Researcher: The target is an acyltransferase from Protaetiibacter intestinalis: MRLSRSELRRLFRSKLDPLVIGRWSLKAWRMYALRHRCHLGPEVSIGPLSSLTFDDLYVGEGSTIGSECEIDAYSGIEIGSNATIGDRVRLLSRIDLDSTTTWASGIVIGDNAVVPDGSVILPGDRISGQPGKLSAP

The starting binder is a nanobody, numbered sequentially along its chain: QVKLQESGGGLVQPGGSLRLSCASSVPLSEFLIMGWYRQAPGKQRELVAGISVGGRAFYADSVKGRFTISRDDAKNTVFLQMNSLTTEDTAVYYCNALKDIDYTLVHYWGQGTQVTVSS

A model of the two together, with the target as the first chain:
Amino acid sequence: MRLSRSELRRLFRSKLDPLVIGRWSLKAWRMYALRHRCHLGPEVSIGPLSSLTFDDLYVGEGSTIGSECEIDAYSGIEIGSNATIGDRVRLLSRIDLDSTTTWASGIVIGDNAVVPDGSVILPGDRISGQPGKLSAP
Amino acid sequence: QVKLQESGGGLVQPGGSLRLSCASSVPLSEFLIMGWYRQAPGKQRELVAGISVGGRAFYADSVKGRFTISRDDAKNTVFLQMNSLTTEDTAVYYCNALKDIDYTLVHYWGQGTQVTVSS
């Protein structure tokens, strides 16, 4: 079977053989699915058990996102290059304040930023790439 | 033992201004979001303005350009500057704080302060 790179991408998007799918690693499948939903630059990794709700996510080259993160990209999330997002981080571009009110605004995480484990990043937050601000000396 | 205490309400003529204050018994950095809600007689409580721990403010459409929310972390106090008031702004104004406790968002409420706009 001789297929171009674009034809292979089309095949994977429209119809997948269950036996072929069953032979891929969980990491390969997770990253494949994420790359079809949002923009992930080269050398980006996202840890296991992390979830993405909505698809307006951009992650620059070399950035890492840890395990068990919650990523809600309702209003857009932009992560720069070589950022380090820890484990159990919540990136919330929206918050339901009550049954009728949702606060939603984009999130920007700069190049080389470090977001510690367990952080909650809120709608409209902008995190600079100053490592000393996010880690203890 | 989070306690929120509002002040600064009162009677004002249309076109006037008021500044509401909300003093917190704990540092403001413990809250993800602080803000103001209001409830007019016979109506549901509605969001007026909020400010995140990072200082980013947001407003209901009905008050944009007239109201300004701010925070003073050194004084553990959040303010609402209300300008160009109309009779539609008459309500009880409540301070609210949102805290993340074990991945659950918990609201804390003040007792409210009355704002009355009438000629």

Where does it sit?

Modeller: All structures and binding changes here are computed predictions, not laboratory measurements. The site is mostly strands. Binder I33, S52 and F58 gather around target W103, and binder L32 covers target V120 and L122. Binder D100 forms a salt bridge with target R90, which binder Y103 also contacts.

Researcher: What does L32K+I33F+F58L do to the binder?

Modeller: It is predicted to bind far more weakly. No reliable pose emerges, so I can only infer that a charge beside target V120 and L122, or reshaped packing around W103, is unwelcome. The starting design remains the parent, the best so far, on which each mutant is built.

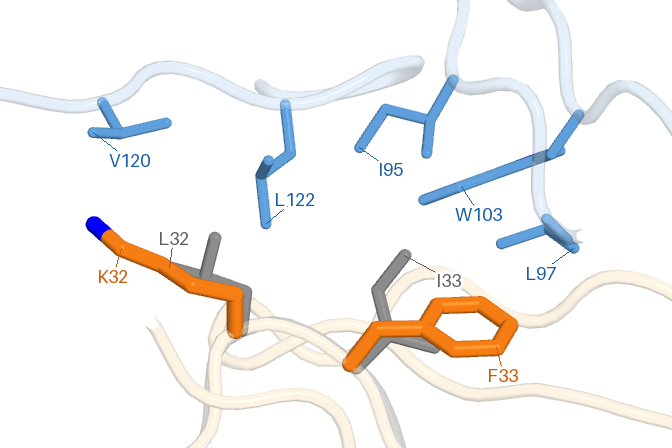
I33F and L32K overlaid on the parent's pose, old side chains gray and new orange, with target I95, L97, W103, V120 and L122 blue. Dashes in these pictures mark polar contacts in a single prediction; the text goes by what most predictions agree on, which may be fewer bonds.

Researcher: And R56N, in CDR2?

Modeller: The modelled interface improves. Arginine hydrogen-bonds to the backbone of target G124 but lies near target R126, another positive charge. Asparagine instead rests against target W103 and hydrogen-bonds to D125, while binder Y37 gains a bond to target D98. Less repulsion and a better polar fit probably both help. R56N is carried forward.

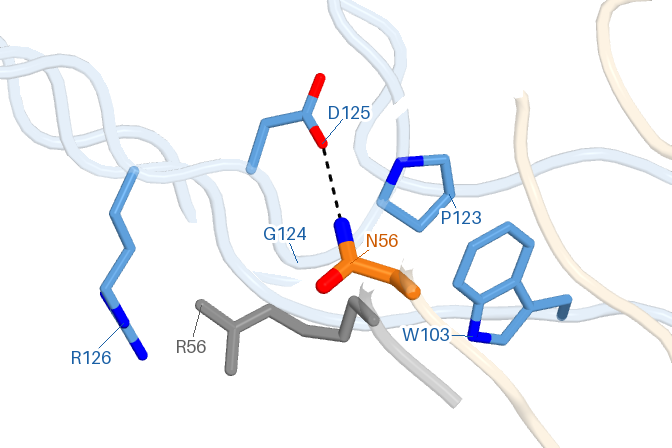
R56N with target W103, G124, D125 and R126.

Researcher: How about S52T+L98I+Y103S?

Modeller: The predicted effect is negative. Binder T52 adds contact with target L122 and binder I98 settles against target L97, but serine hardly reaches target R90, and binder N56 leaves target W103. Those losses may outweigh the gains.

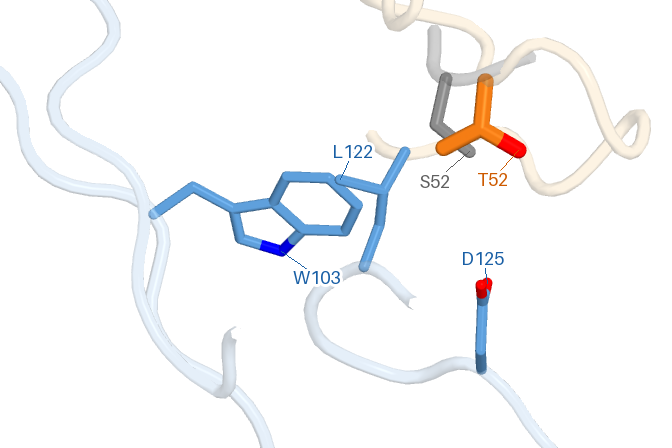
S52T with target W103, L122 and D125.

Researcher: What of A57I+F58I+I101V?

Modeller: This mutant is predicted to bind much more tightly and becomes the parent. Binder I58 keeps target W103 but releases L97, binder I57 grazes that tryptophan, and binder position 101 makes no lasting contact either way. Binder Y37 replaces H107 in bonding to the backbone of target L97, and binder Y103 reaches target R88. The nanobody may settle differently, but no single swap can be credited.

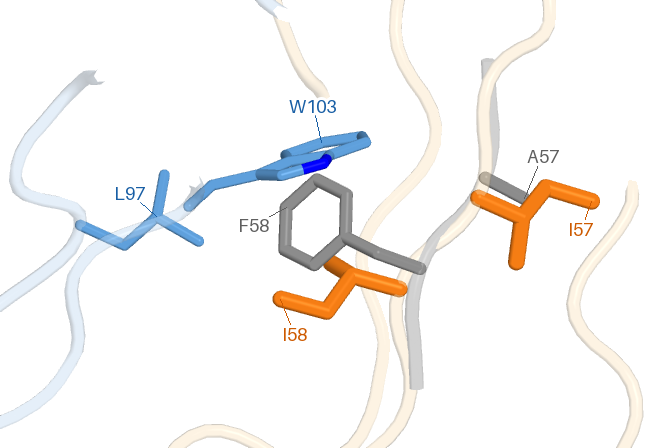
F58I and A57I with target L97 and W103.

Researcher: What happens with I33N+S52T+G54N?

Modeller: It is far less likely to bind, by the model, and has no dependable pose. In the parent, I33 lies against target I95, L97 and W103, a greasy patch that plausibly suits asparagine poorly. The CDR2 swaps, near target W103 and D125, may contribute.

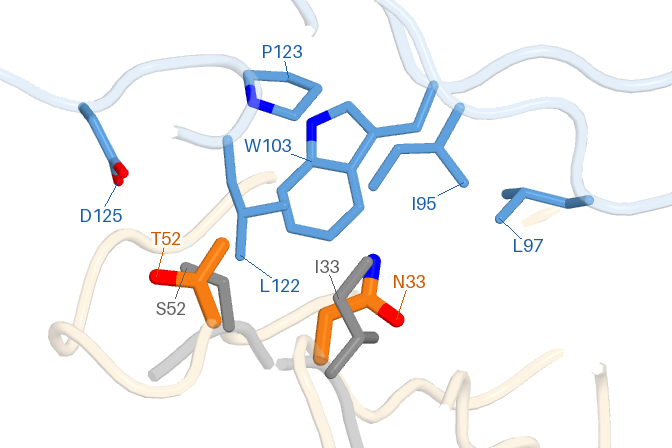
I33N and S52T with target I95, L97, W103 and D125.

Researcher: And I51N+N56T+L98Y?

Modeller: The modelled interface deteriorates sharply. The parent's N56 hydrogen-bonds to target D125 and the backbones of P123 and G124; threonine misses P123. Binder N51 loses a faint touch on target W103. Binder Y98 adds target L97, but binder L32, I33 and Y37 each lose packing.

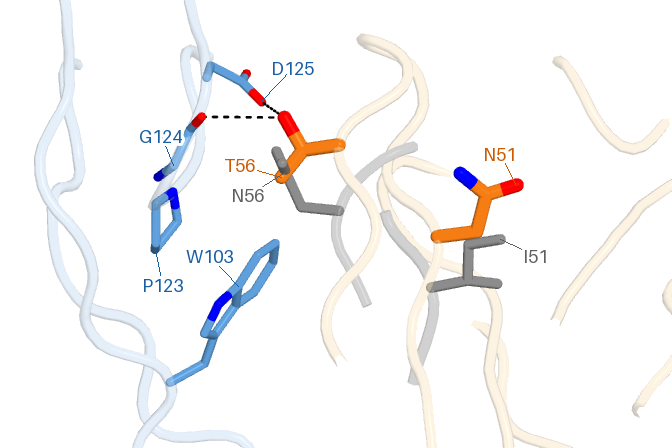
N56T and I51N with target W103, P123, G124 and D125.

Researcher: How does L32Y+L98M+Y103V fare?

Modeller: It is predicted to bind more weakly. Binder Y32 keeps leucine's partners, and binder position 98 shifts from target I95 to L97. Valine abandons the tyrosine's packing and hydrogen bonds with target R88 and R90, which seems the likeliest cost.

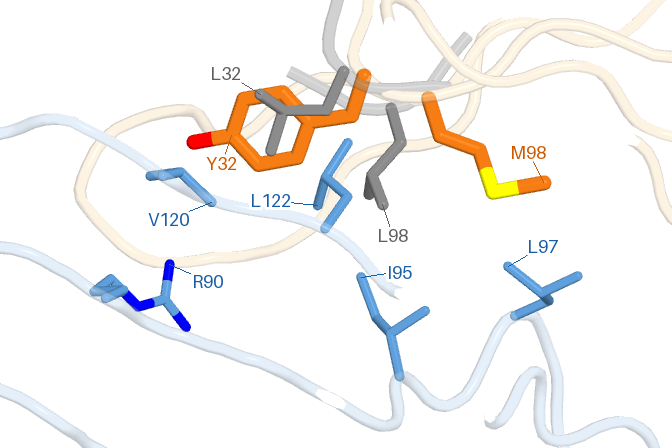
L32Y and L98M with target I95, L97, V120 and L122.

Researcher: What about L32V+I57P+L98I?

Modeller: The predicted effect is strongly negative, and the binder cannot be placed with confidence. Valine may fall short of target V120 and L122, proline may distort CDR2, and isoleucine may alter packing on target I95. No contacts are available to decide.

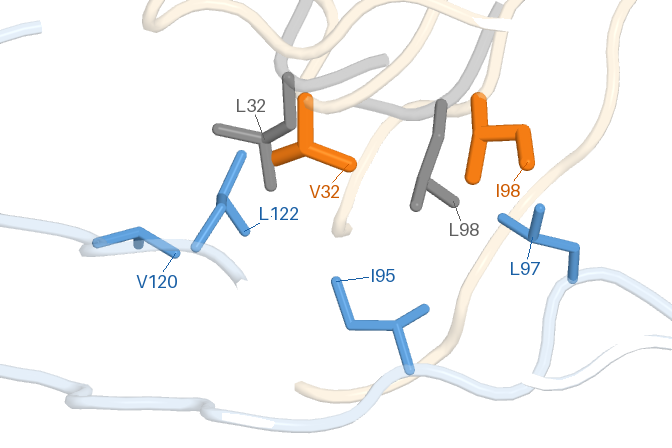
L32V and L98I with target I95, L97, V120 and L122.

Researcher: And G54D+N56L+I57L, all in CDR2?

Modeller: By the model, binding is much less likely, with no trustworthy pose. Leucine cannot make the side-chain hydrogen bonds of binder N56, and aspartate at 54 could repel nearby target D125.

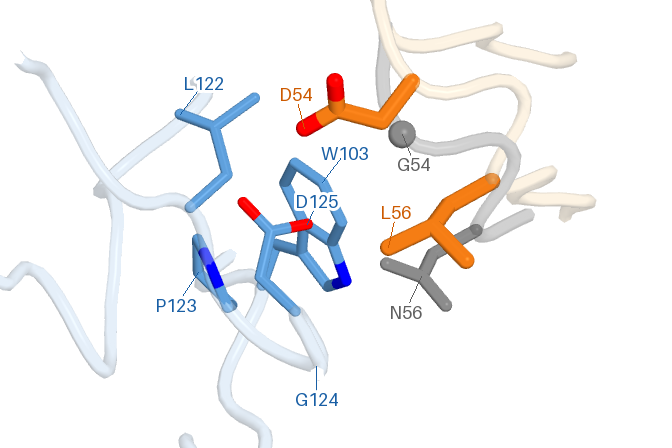
N56L and G54D with target W103, P123, G124 and D125.

Researcher: What does G50Y+I51M+I58G give?

Modeller: Much weaker predicted binding. The new tyrosine packs against and hydrogen-bonds to target W103, but binder positions 51 and 58 lose touch with that ring, and binder N56 stops packing against target G124. An added aromatic contact apparently cannot offset the other changes.

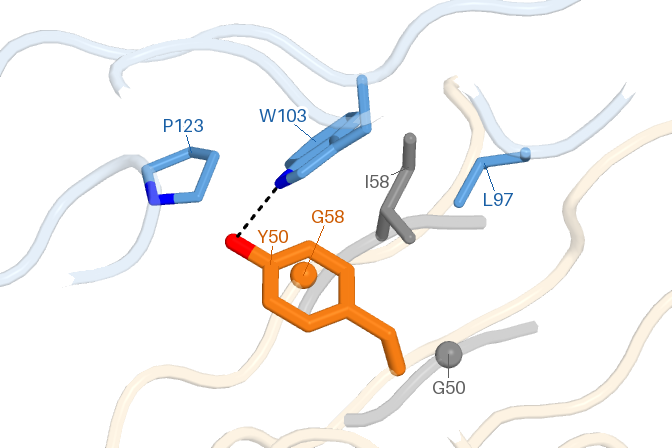
G50Y and I58G with target L97, W103 and P123.

Researcher: How about I33V+S52D+L105I?

Modeller: The mutant is far less likely to bind, by the model, and its pose is uncertain. Aspartate would put a charge against target W103, while the other swaps reshape side chains lying on target I95. Either could be responsible.

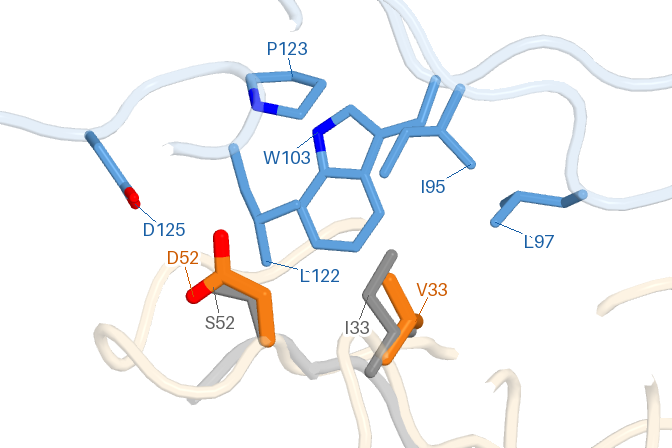
S52D and I33V with target I95, L97, W103 and D125.

Researcher: And N56R+I58K+L105V?

Modeller: The modelled interface deteriorates greatly. Both positive side chains still lie against target W103, but arginine loses asparagine's hydrogen bonds to target P123, G124 and D125, consistent with the earlier single swap. The shorter binder V105 also loses target I95.

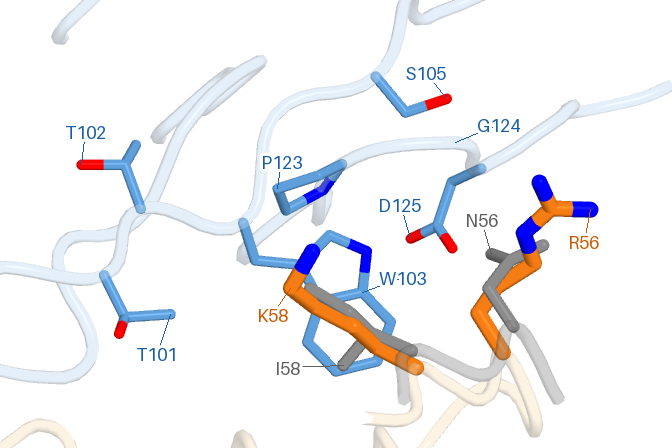
N56R and I58K with target W103, P123, G124 and D125.

Researcher: What comes of I57T+I58F+Y103R?

Modeller: Binding is predicted to weaken. Binder R103 forms a salt bridge with target E70, but gives up target R88 and sits beside the like charge of R90, perhaps cancelling the benefit. Binder F58 regains target L97 as binder L47 loses it, and binder T57 makes no lasting contact.

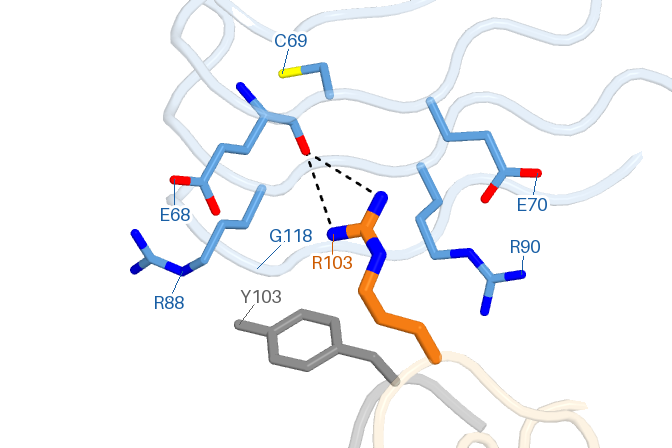
Y103R with target E70, R88 and R90.

Researcher: What about N56G+I58R+Y103P?

Modeller: The predicted effect is large and negative. Of asparagine's partners, glycine keeps only target D125, and proline loses target R88 and R90. New hydrogen bonds, from binder R58 to the backbone of target T102 and from binder S52 to target D125, appear insufficient.

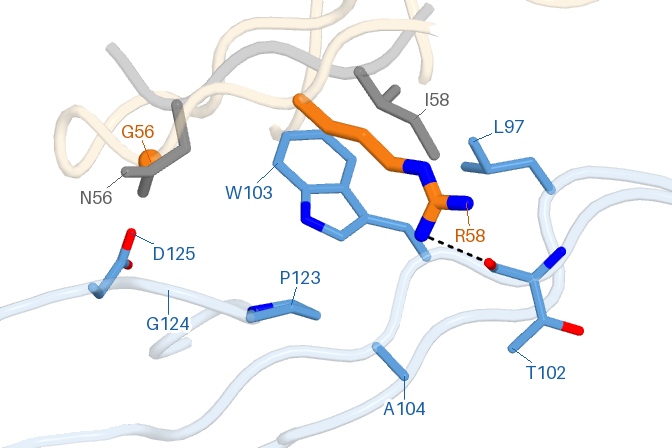
N56G and I58R with target T102, W103, G124 and D125.

Researcher: And T104R+L105F+H107D, in CDR3?

Modeller: This one is predicted to bind more tightly, and all its swaps are kept. Leucine contacts target I95, whereas phenylalanine spans L92 and I95. Binder positions 104 and 107 give up marginal contacts with target R90 and L97. Wider hydrophobic coverage is a plausible cause, though L105F is never tested alone.

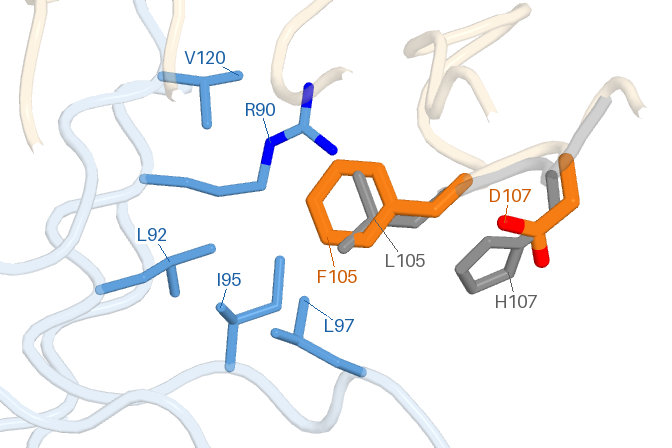
L105F and H107D with target L92, I95 and L97.

Researcher: How does I33K+D100L+Y103S fare?

Modeller: Predicted binding is far weaker, with no convincing pose. Lysine would bring charge to target I95 and W103, leucine cannot form the salt bridge to target R90, and serine lacks the ring that lies on target R88 and R90. Any of these might matter.

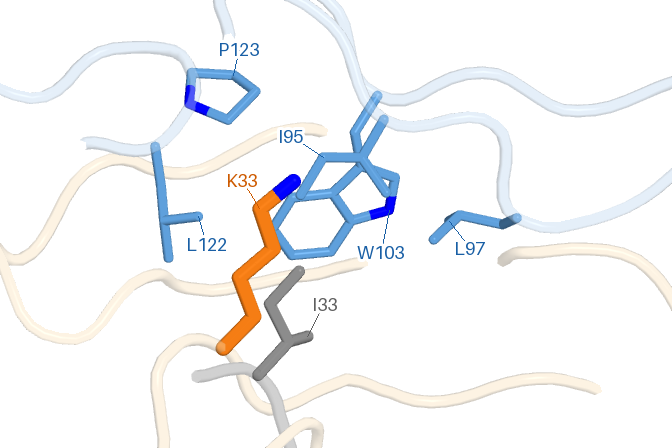
I33K with target I95, L97 and W103.

Researcher: Which design is best overall?

Modeller: The one carrying R56N+A57I+F58I+I101V+T104R+L105F+H107D, which has a confidently modelled interface and is predicted to bind much more tightly than the start: QVKLQESGGGLVQPGGSLRLSCASSVPLSEFLIMGWYRQAPGKQRELVAGISVGGNIIYADSVKGRFTISRDDAKNTVFLQMNSLTTEDTAVYYCNALKDVDYRFVDYWGQGTQVTVSS

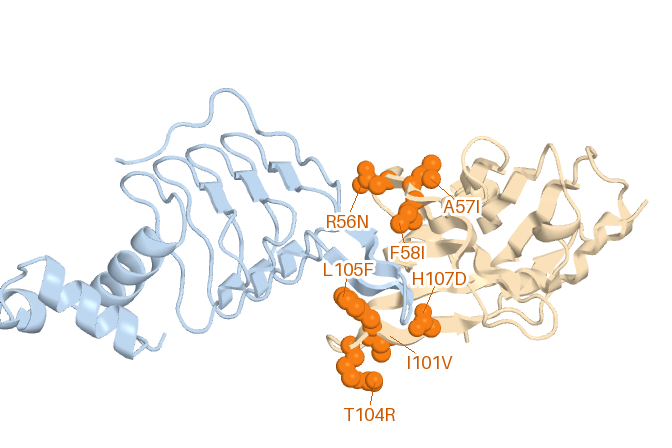
The final complex, target pale blue and binder pale orange, with side chains that differ from the start as orange spheres.

Researcher: So what does this target want from a binder?

Modeller: The predictions favor hydrophobic cover for its strands: binder I33 and I58 around target W103, binder L32 on target V120 and L122, and binder F105 across target L92 and I95. The binder's small, neutral S52 flanks the tryptophan, and its framework Y37 and L47 hold target L97.

At the polar edges, they favor asparagine at binder 56, hydrogen-bonding to the target loop from P123 to D125. They also favor an acid at binder 100 for target R90, and tyrosine at binder 103 against target R88 and R90.

They argue against arginine at binder 56, charged or polar swaps at binder 32, 33 and 58, and replacing binder Y103. Only R56N is tested in isolation, so the other preferences are inferred from contacts and combined swaps.